# Fitting an antibody to a DUF6881 protein

A tryptophan on a β-strand gave this site its character, forming a hydrophobic patch with a leucine and a phenylalanine amid acidic loops. The target was a DUF6881 domain-containing protein from Enterobacterales, and the binder was an antibody Fv.

Target sequence: MKYIKVHWDHLFDDEPTELYSEIDDSRYEVRKVEVFSTGELIFSDQSTPKDISTLGELPIPSLNEINKDSQFKAIYIDADEFENVWIKAIKK

Starting heavy and light chains: VH: QVQLVQSGAEVKKPGASVKVSCKAFGYSITMNFMHWVRQAPGQGLEWVGWIYAISGVTNYAQKFQGRVTMTRDTSISTAYMELSRLRSDDTAVYYCARQSFTRPRFDIWGQGTMVTVSS VL: DIQMTQSPSSVSASVGDRVTIACRASESIYSNLNWYQQRPGKAPQLLIYAASNLYSGVPSRFSGSGSGTDFTLTINSLQPEDFATYYCQQLYRQRSTFGGGTKLEIK

In silico complex, binder last:
């Protein structure tokens, strides 16, 4: 598993400002946490009903491709950083 | 600001092809789906399909399968829709529309391109 | 593909009225329904997404409700600028269809 954090610099009030993704070897998301400027957390995993799931249906692009857009800053993170955010999301 | 600007109006004869362009300003199309929607005069909106710009993967409405080709050039933030073997009922305004990055909604639309097919 | 049936096809109302527009899906789309406003000669603009969420910058007199197959757009206290055609859209699982539209005429 790999773990990605994407910071998204924008002024929309209904889009997340940070996205955390756990991806498999084919780069499909298996867990995701979205963080909003309000502090709200929205999470999804493979058991989440499809009508409310935020998991992407296509592979996550390379970080080089994501980072070509100056609105985004994408980095790999370790599993511990992802789990800390995940635990926060599921407890609320 | 963020906008989509489409190529100008086209007049075509039946049997011809048309290629409409949609250029993004203020953002990169790479991470978004670009949808195409048409509207015949006095009629409603009709979904044509989408392209996922980074991979070039496409999905077309069954009605257009085999006649539509969607492409893009990410280096100039431009999407294209080509419709072939035109007939008079293809006369419509063709819109490009961006699917929002994280949500299934069209938050930015192009101004539309009128395509007229007449003999 | 999923058919979207929109009603009424047109409605006339006065400034200050409450207007309700219905949209029905041929099968459950859960809450994957968007509403758009289209003024004459203009591109559509997003009003409501995910059945009930107001898009940024849209006046609070617009609201959406429903889930499954039956959905409603409500305009409270109709204003002159609300003269337009309204479309529902499903965007469930990567494929989309639109309702037939509702033309709102203001008296």

All structures and binding effects here came from computation, with none measured by experiment. Residues are numbered sequentially along each chain. Each variant was built on and compared with the baseline, the best design up to that point.

## Heavy CDR3 and the acidic loop

Heavy R105Y replaced an arginine that formed salt bridges with target D14 and E15. The variant was predicted to bind far more weakly, so the baseline stayed. No reliable model of the complex emerged. Tyrosine has no positive charge, and the starting interface probably depended on those salt bridges.

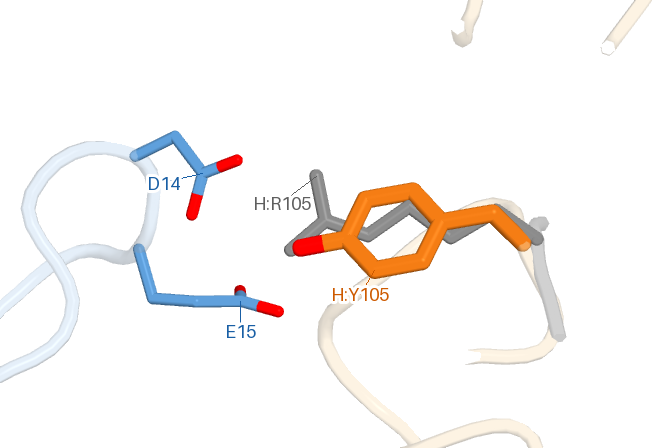
Heavy R105Y is overlaid on the earlier pose near target D14 and E15, with the old side chain gray, the new one orange and target residues blue. Throughout, dashed lines are the polar contacts of just the one model drawn; only those that persist from model to model count as bonds in the text.

## Light CDR3 and the CDR2 loops

Light R93S removed a positive charge that lay close to another, target K50. Predicted binding was about the same, and the mutation was not kept. The serine made no lasting contact, which suggests that the apparent repulsion had cost little overall.

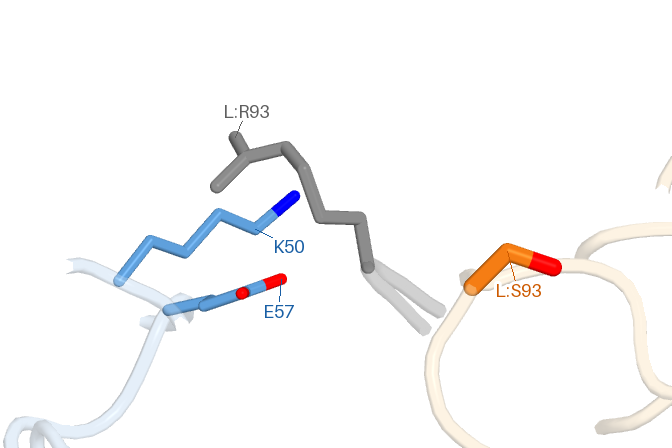
Light R93S is shown with target K50 and E57.

In heavy CDR2, I54N changed an isoleucine resting against target P61 and the helical residue E65. This variant was predicted to bind far more weakly and was dropped. Its position on the target became uncertain. Asparagine is similar in size but polar, and was probably a poor partner for the proline ring and the carbon stem of the glutamate.

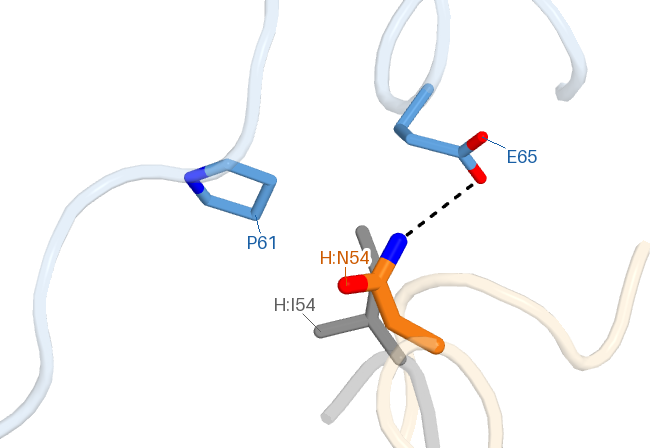
Heavy I54N is shown with target P61 and E65.

In light CDR2, S56N altered a serine that only grazed target D13 and D14. The prediction hardly moved, and the baseline stood. Asparagine just reached target D13, so this position was probably too peripheral for the swap to matter.

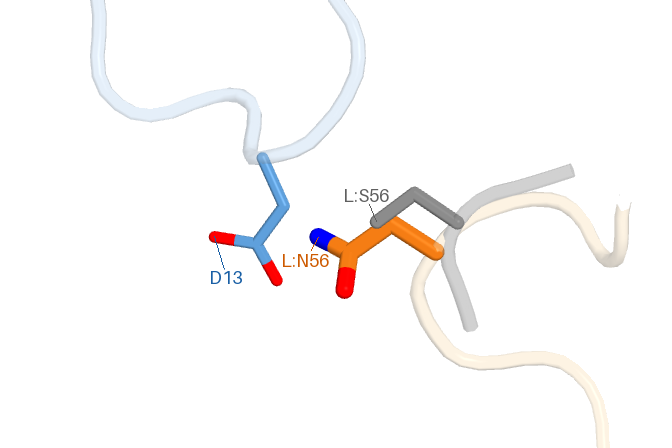
Light S56N is shown with target D13.

## Light CDR3 at target E57

Light Q94L exchanged a glutamine that hydrogen-bonded to target E57. The variant was predicted to bind far more tightly and became the baseline. Leucine lay against target E57 and L58, the latter already contacted by heavy F33 and Y52. Extending this hydrophobic cluster was probably worth more than a hydrogen bond for which water could compete.

Contacts shifted elsewhere too. Heavy I54 reached target I66, heavy R98 gained a salt bridge to target E15, and light S31 replaced light Y30 against target D51.

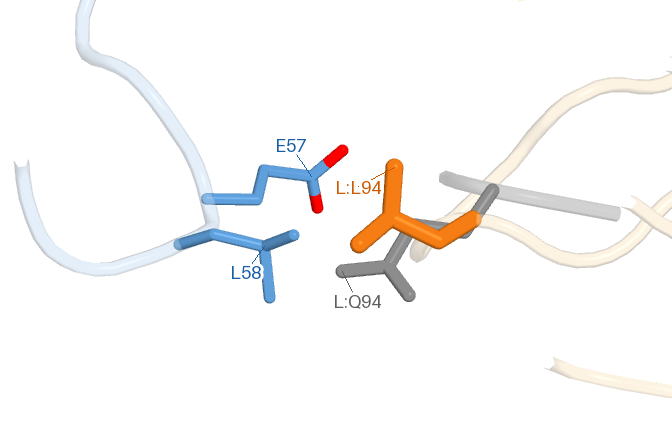
Light Q94L is shown with target E57 and L58.

## Heavy CDR3 at target D14

Heavy R105Y was tried again, now alongside light L94. In this baseline, the arginine's salt bridge was to target D14 alone. The variant was predicted to bind more tightly, and the mutation was carried forward with light Q94L.

The tyrosine merely brushed target D14, but heavy T102 now met target W8, while heavy R103 hydrogen-bonded to the backbone of target D14 and leaned on E15. Heavy M31 lost contact with target P61. With heavy R98 pairing with target E15, the old arginine may have become dispensable, letting the loop settle differently. A mutation's effect can reverse when its surroundings change.

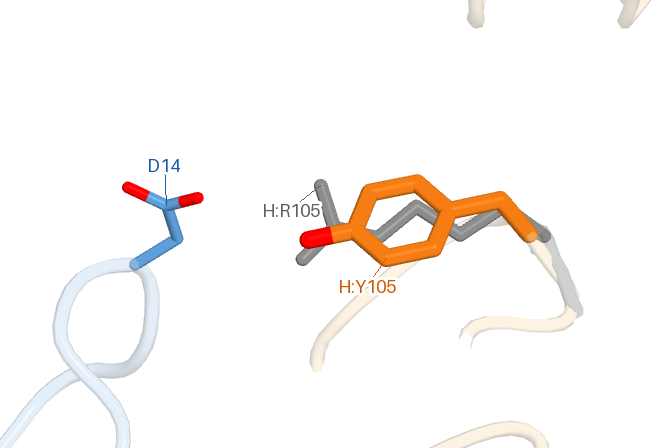
Heavy R105Y is shown with target D14.

## Heavy CDR1 and light CDR3

Heavy T30S trimmed a methyl group from a threonine that lay against target D69 and hydrogen-bonded to it. Predicted binding was essentially unchanged, so threonine stayed. Serine preserved those interactions, suggesting that the methyl was unnecessary. A new hydrogen bond from the heavy S28 backbone to target Q71 and renewed contact between heavy M31 and target P61 brought no evident benefit.

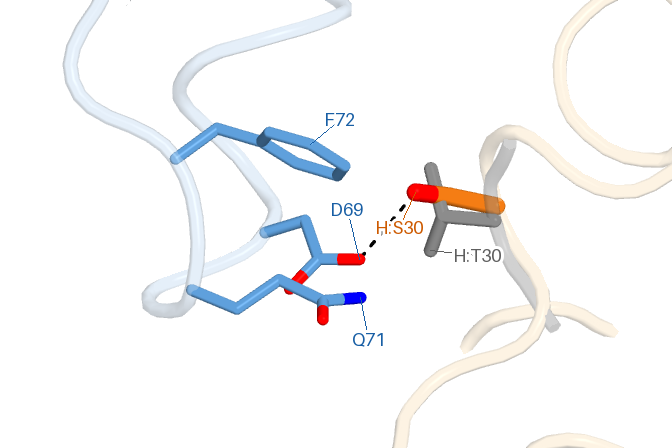
Heavy T30S is shown with target D69, Q71 and F72.

Light R93D reversed the charge of the arginine near target K50. The result was predicted to bind far more weakly and was set aside. It gave no dependable bound structure. Since serine had been tolerated here, albeit in an earlier baseline, the added negative charge was the likelier problem. Repulsion from target D51 and E57 may have outweighed any attraction to the lysine.

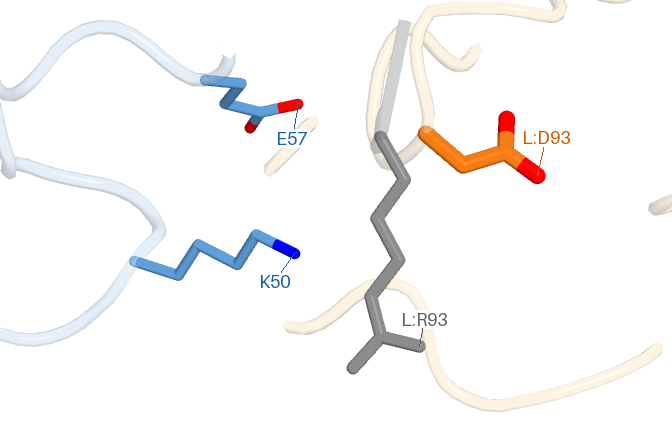
Light R93D is shown with target K50 and E57.

Heavy S28D replaced a serine that hydrogen-bonded to target D69. Far weaker binding was predicted, and the serine was retained. The variant could not be placed on the target with confidence. Swapping a hydroxyl donor for a carboxylate probably turned a favorable pairing into repulsion.

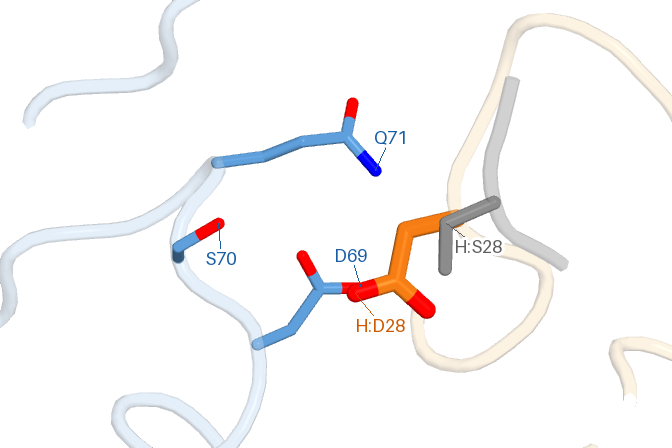
Heavy S28D is overlaid on the earlier pose near target D69, S70 and Q71.

## Heavy CDR3 and the tryptophan patch

Heavy F101Y added a hydroxyl to the ring nestled against target W8, L19 and F72. This variant was predicted to bind far more weakly and was discarded. Tyrosine made only glancing contact with target W8, L19 and K32, and heavy T102 lost its contact with target W8. The nonpolar patch probably could not accommodate the hydroxyl without displacing the ring.

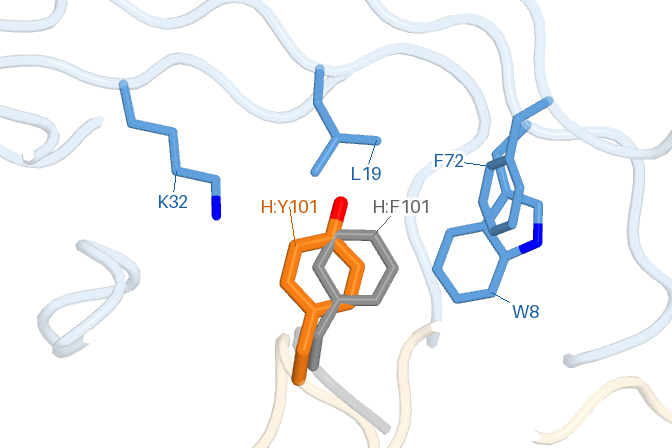
Heavy F101Y is shown with target W8, L19, K32 and F72.

Heavy F101V put a small, branched side chain in place of the same ring. It too was predicted to bind far more weakly, leaving phenylalanine in the baseline. Valine held no consistent contact. Although heavy T30 gained contact with target F72, heavy T102 and R103 no longer rested on target W8 and E15, respectively. Hydrophobicity was apparently insufficient without the ring's reach and shape.

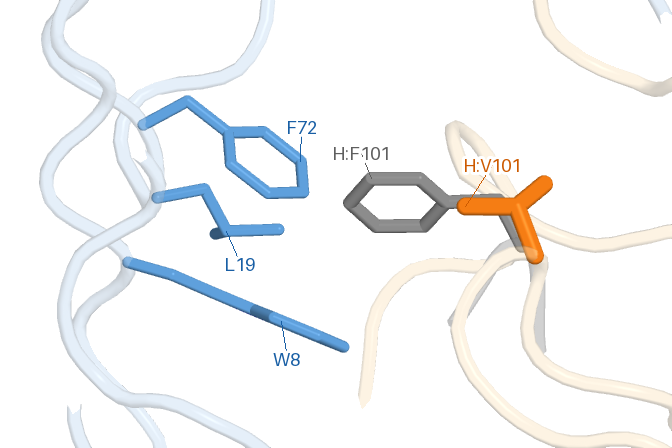
Heavy F101V is shown with target W8, L19 and F72.

## The light chain at target K50 and D51

In light CDR1, Y30Q replaced a tyrosine lying against target D51. The variant was predicted to bind about as tightly as the baseline and was not adopted. Glutamine kept that contact and added a hydrogen bond to the same residue's backbone, while heavy T102 parted from target W8. An aromatic ring seemed optional here.

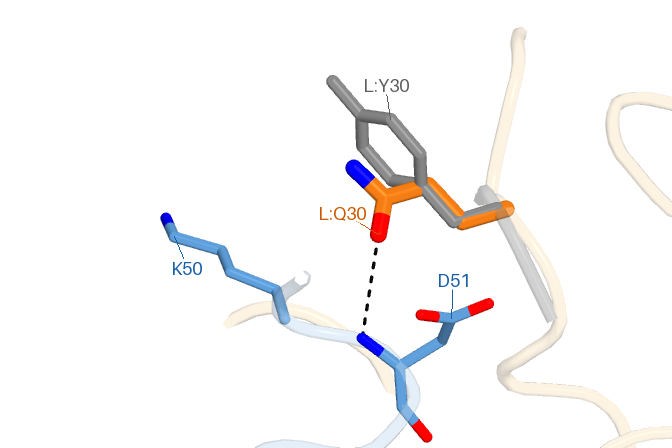
Light Y30Q is shown with target K50 and D51.

In light CDR3, Y92L changed a tyrosine that skimmed target K50. Predicted binding again held level, and the baseline remained. Leucine found no steady partner. Light N32 met target D51, and light L94 gained a backbone hydrogen bond to target E57 but lost contact with L58. These changes may have offset one another.

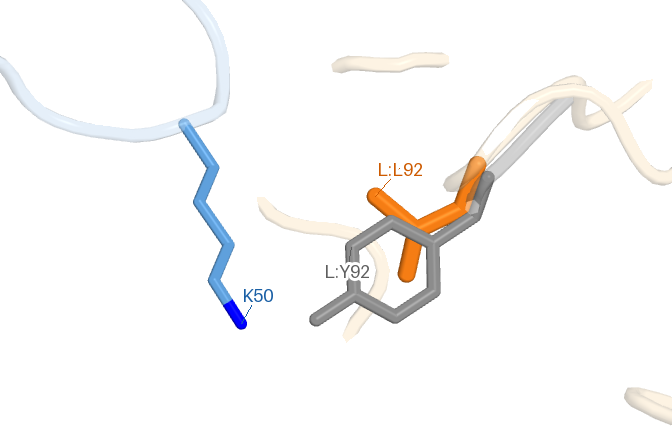
Light Y92L is shown with target K50.

## Around target D14, E15 and P16

Heavy S100T added a methyl group to a CDR3 serine that hydrogen-bonded to target E15. The variant was predicted to bind far more weakly and was not kept. The hydrogen bond survived, but its neighbors suffered. Heavy R98 lost its salt bridge to target E15, heavy T102 its contact with target W8, and heavy R103 its bond to the target D14 backbone. The extra branch probably disturbed a closely fitted loop.

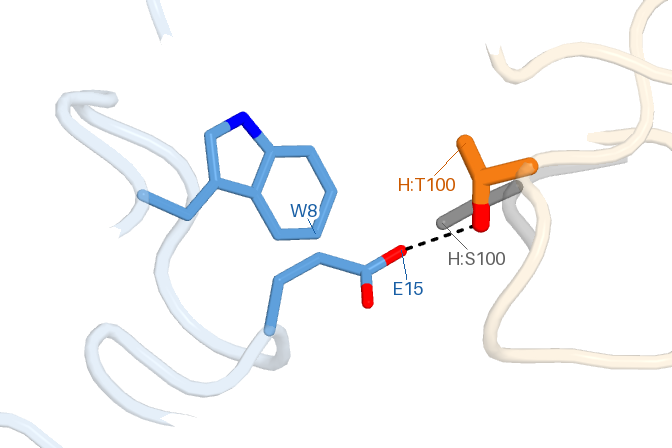
Heavy S100T is shown with target W8 and E15.

Heavy T102L replaced a threonine that touched target W8 and P16 and hydrogen-bonded to E15. The prediction was for far weaker binding, so threonine stayed. No trustworthy binding arrangement was found. Leucine removes the hydroxyl and adds bulk, and either could have been responsible.

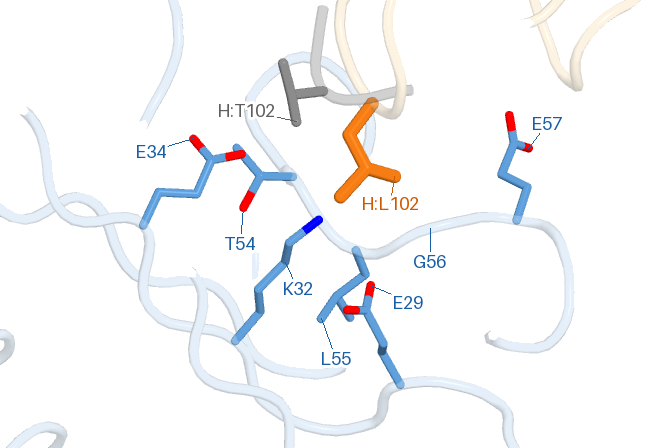
Heavy T102L is overlaid on the earlier pose with target E29, K32, E34, T54, L55, G56 and E57.

Heavy S100I returned to the serine bonded to target E15. This variant was also predicted to bind far more weakly and was dropped. Its binding mode was unresolved. Isoleucine branches near the backbone as threonine does, so crowding could explain both results, compounded here by the missing hydroxyl.

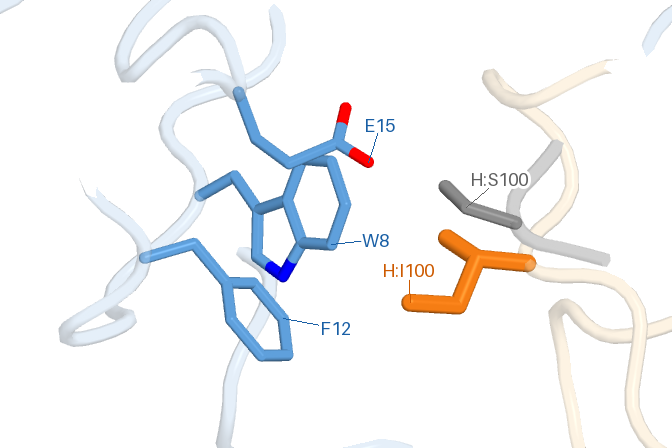
Heavy S100I is shown with target W8, F12 and E15.

Light Y55D changed a CDR2 tyrosine in faint contact with target D14. Binding was predicted to be far weaker, and the baseline held. No convincing complex was obtained. The slight original contact does not explain so large an effect, but a new carboxylate may have been repelled by the acidic loop, or the ring may have supported nearby antibody residues.

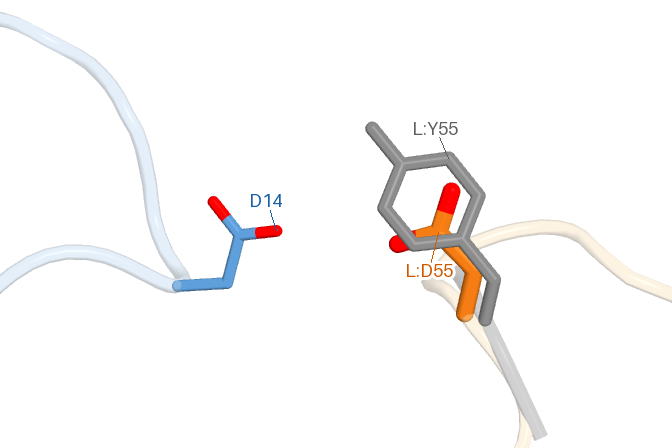
Light Y55D is shown with target D14.

## The whole interface

The best design carried heavy R105Y/light Q94L and was predicted to bind far more tightly than the starting antibody, with a confidently modelled interface.

Final heavy and light chains: VH: QVQLVQSGAEVKKPGASVKVSCKAFGYSITMNFMHWVRQAPGQGLEWVGWIYAISGVTNYAQKFQGRVTMTRDTSISTAYMELSRLRSDDTAVYYCARQSFTRPYFDIWGQGTMVTVSS VL: DIQMTQSPSSVSASVGDRVTIACRASESIYSNLNWYQQRPGKAPQLLIYAASNLYSGVPSRFSGSGSGTDFTLTINSLQPEDFATYYCQQLYRLRSTFGGGTKLEIK

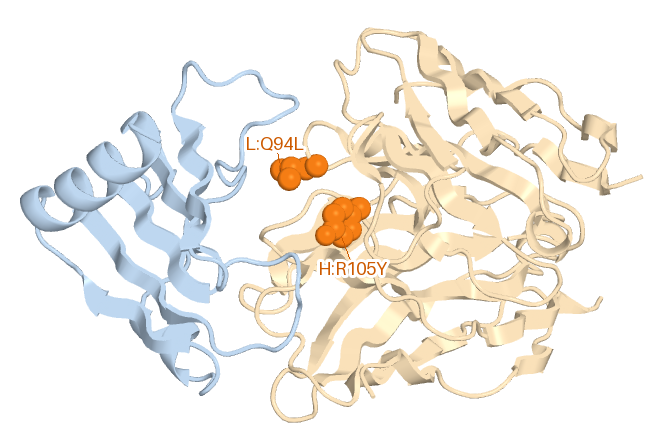
The final complex is shown with the target pale blue, the antibody pale orange and the mutated side chains as orange spheres.

The predictions favored a closely fitted heavy CDR3, with phenylalanine at 101 against target W8, L19 and F72, and small hydroxyl-bearing residues, serine at 100 and threonine at 102, bonding to target E15. Heavy R98 and R103 supplied positive charge for target E15 and E34, though neither arginine was varied. Nonpolar side chains were preferred at heavy 54, against target P61 and the adjacent helix, and at light 94, against target L58. Tyrosine at heavy 105 was favored only with light L94 present.

The predictions disfavored new negative charges at heavy 28, light 55 and light 93, a polar amide at heavy 54, added bulk at heavy 100 or 102, and a smaller or more polar side chain at heavy 101.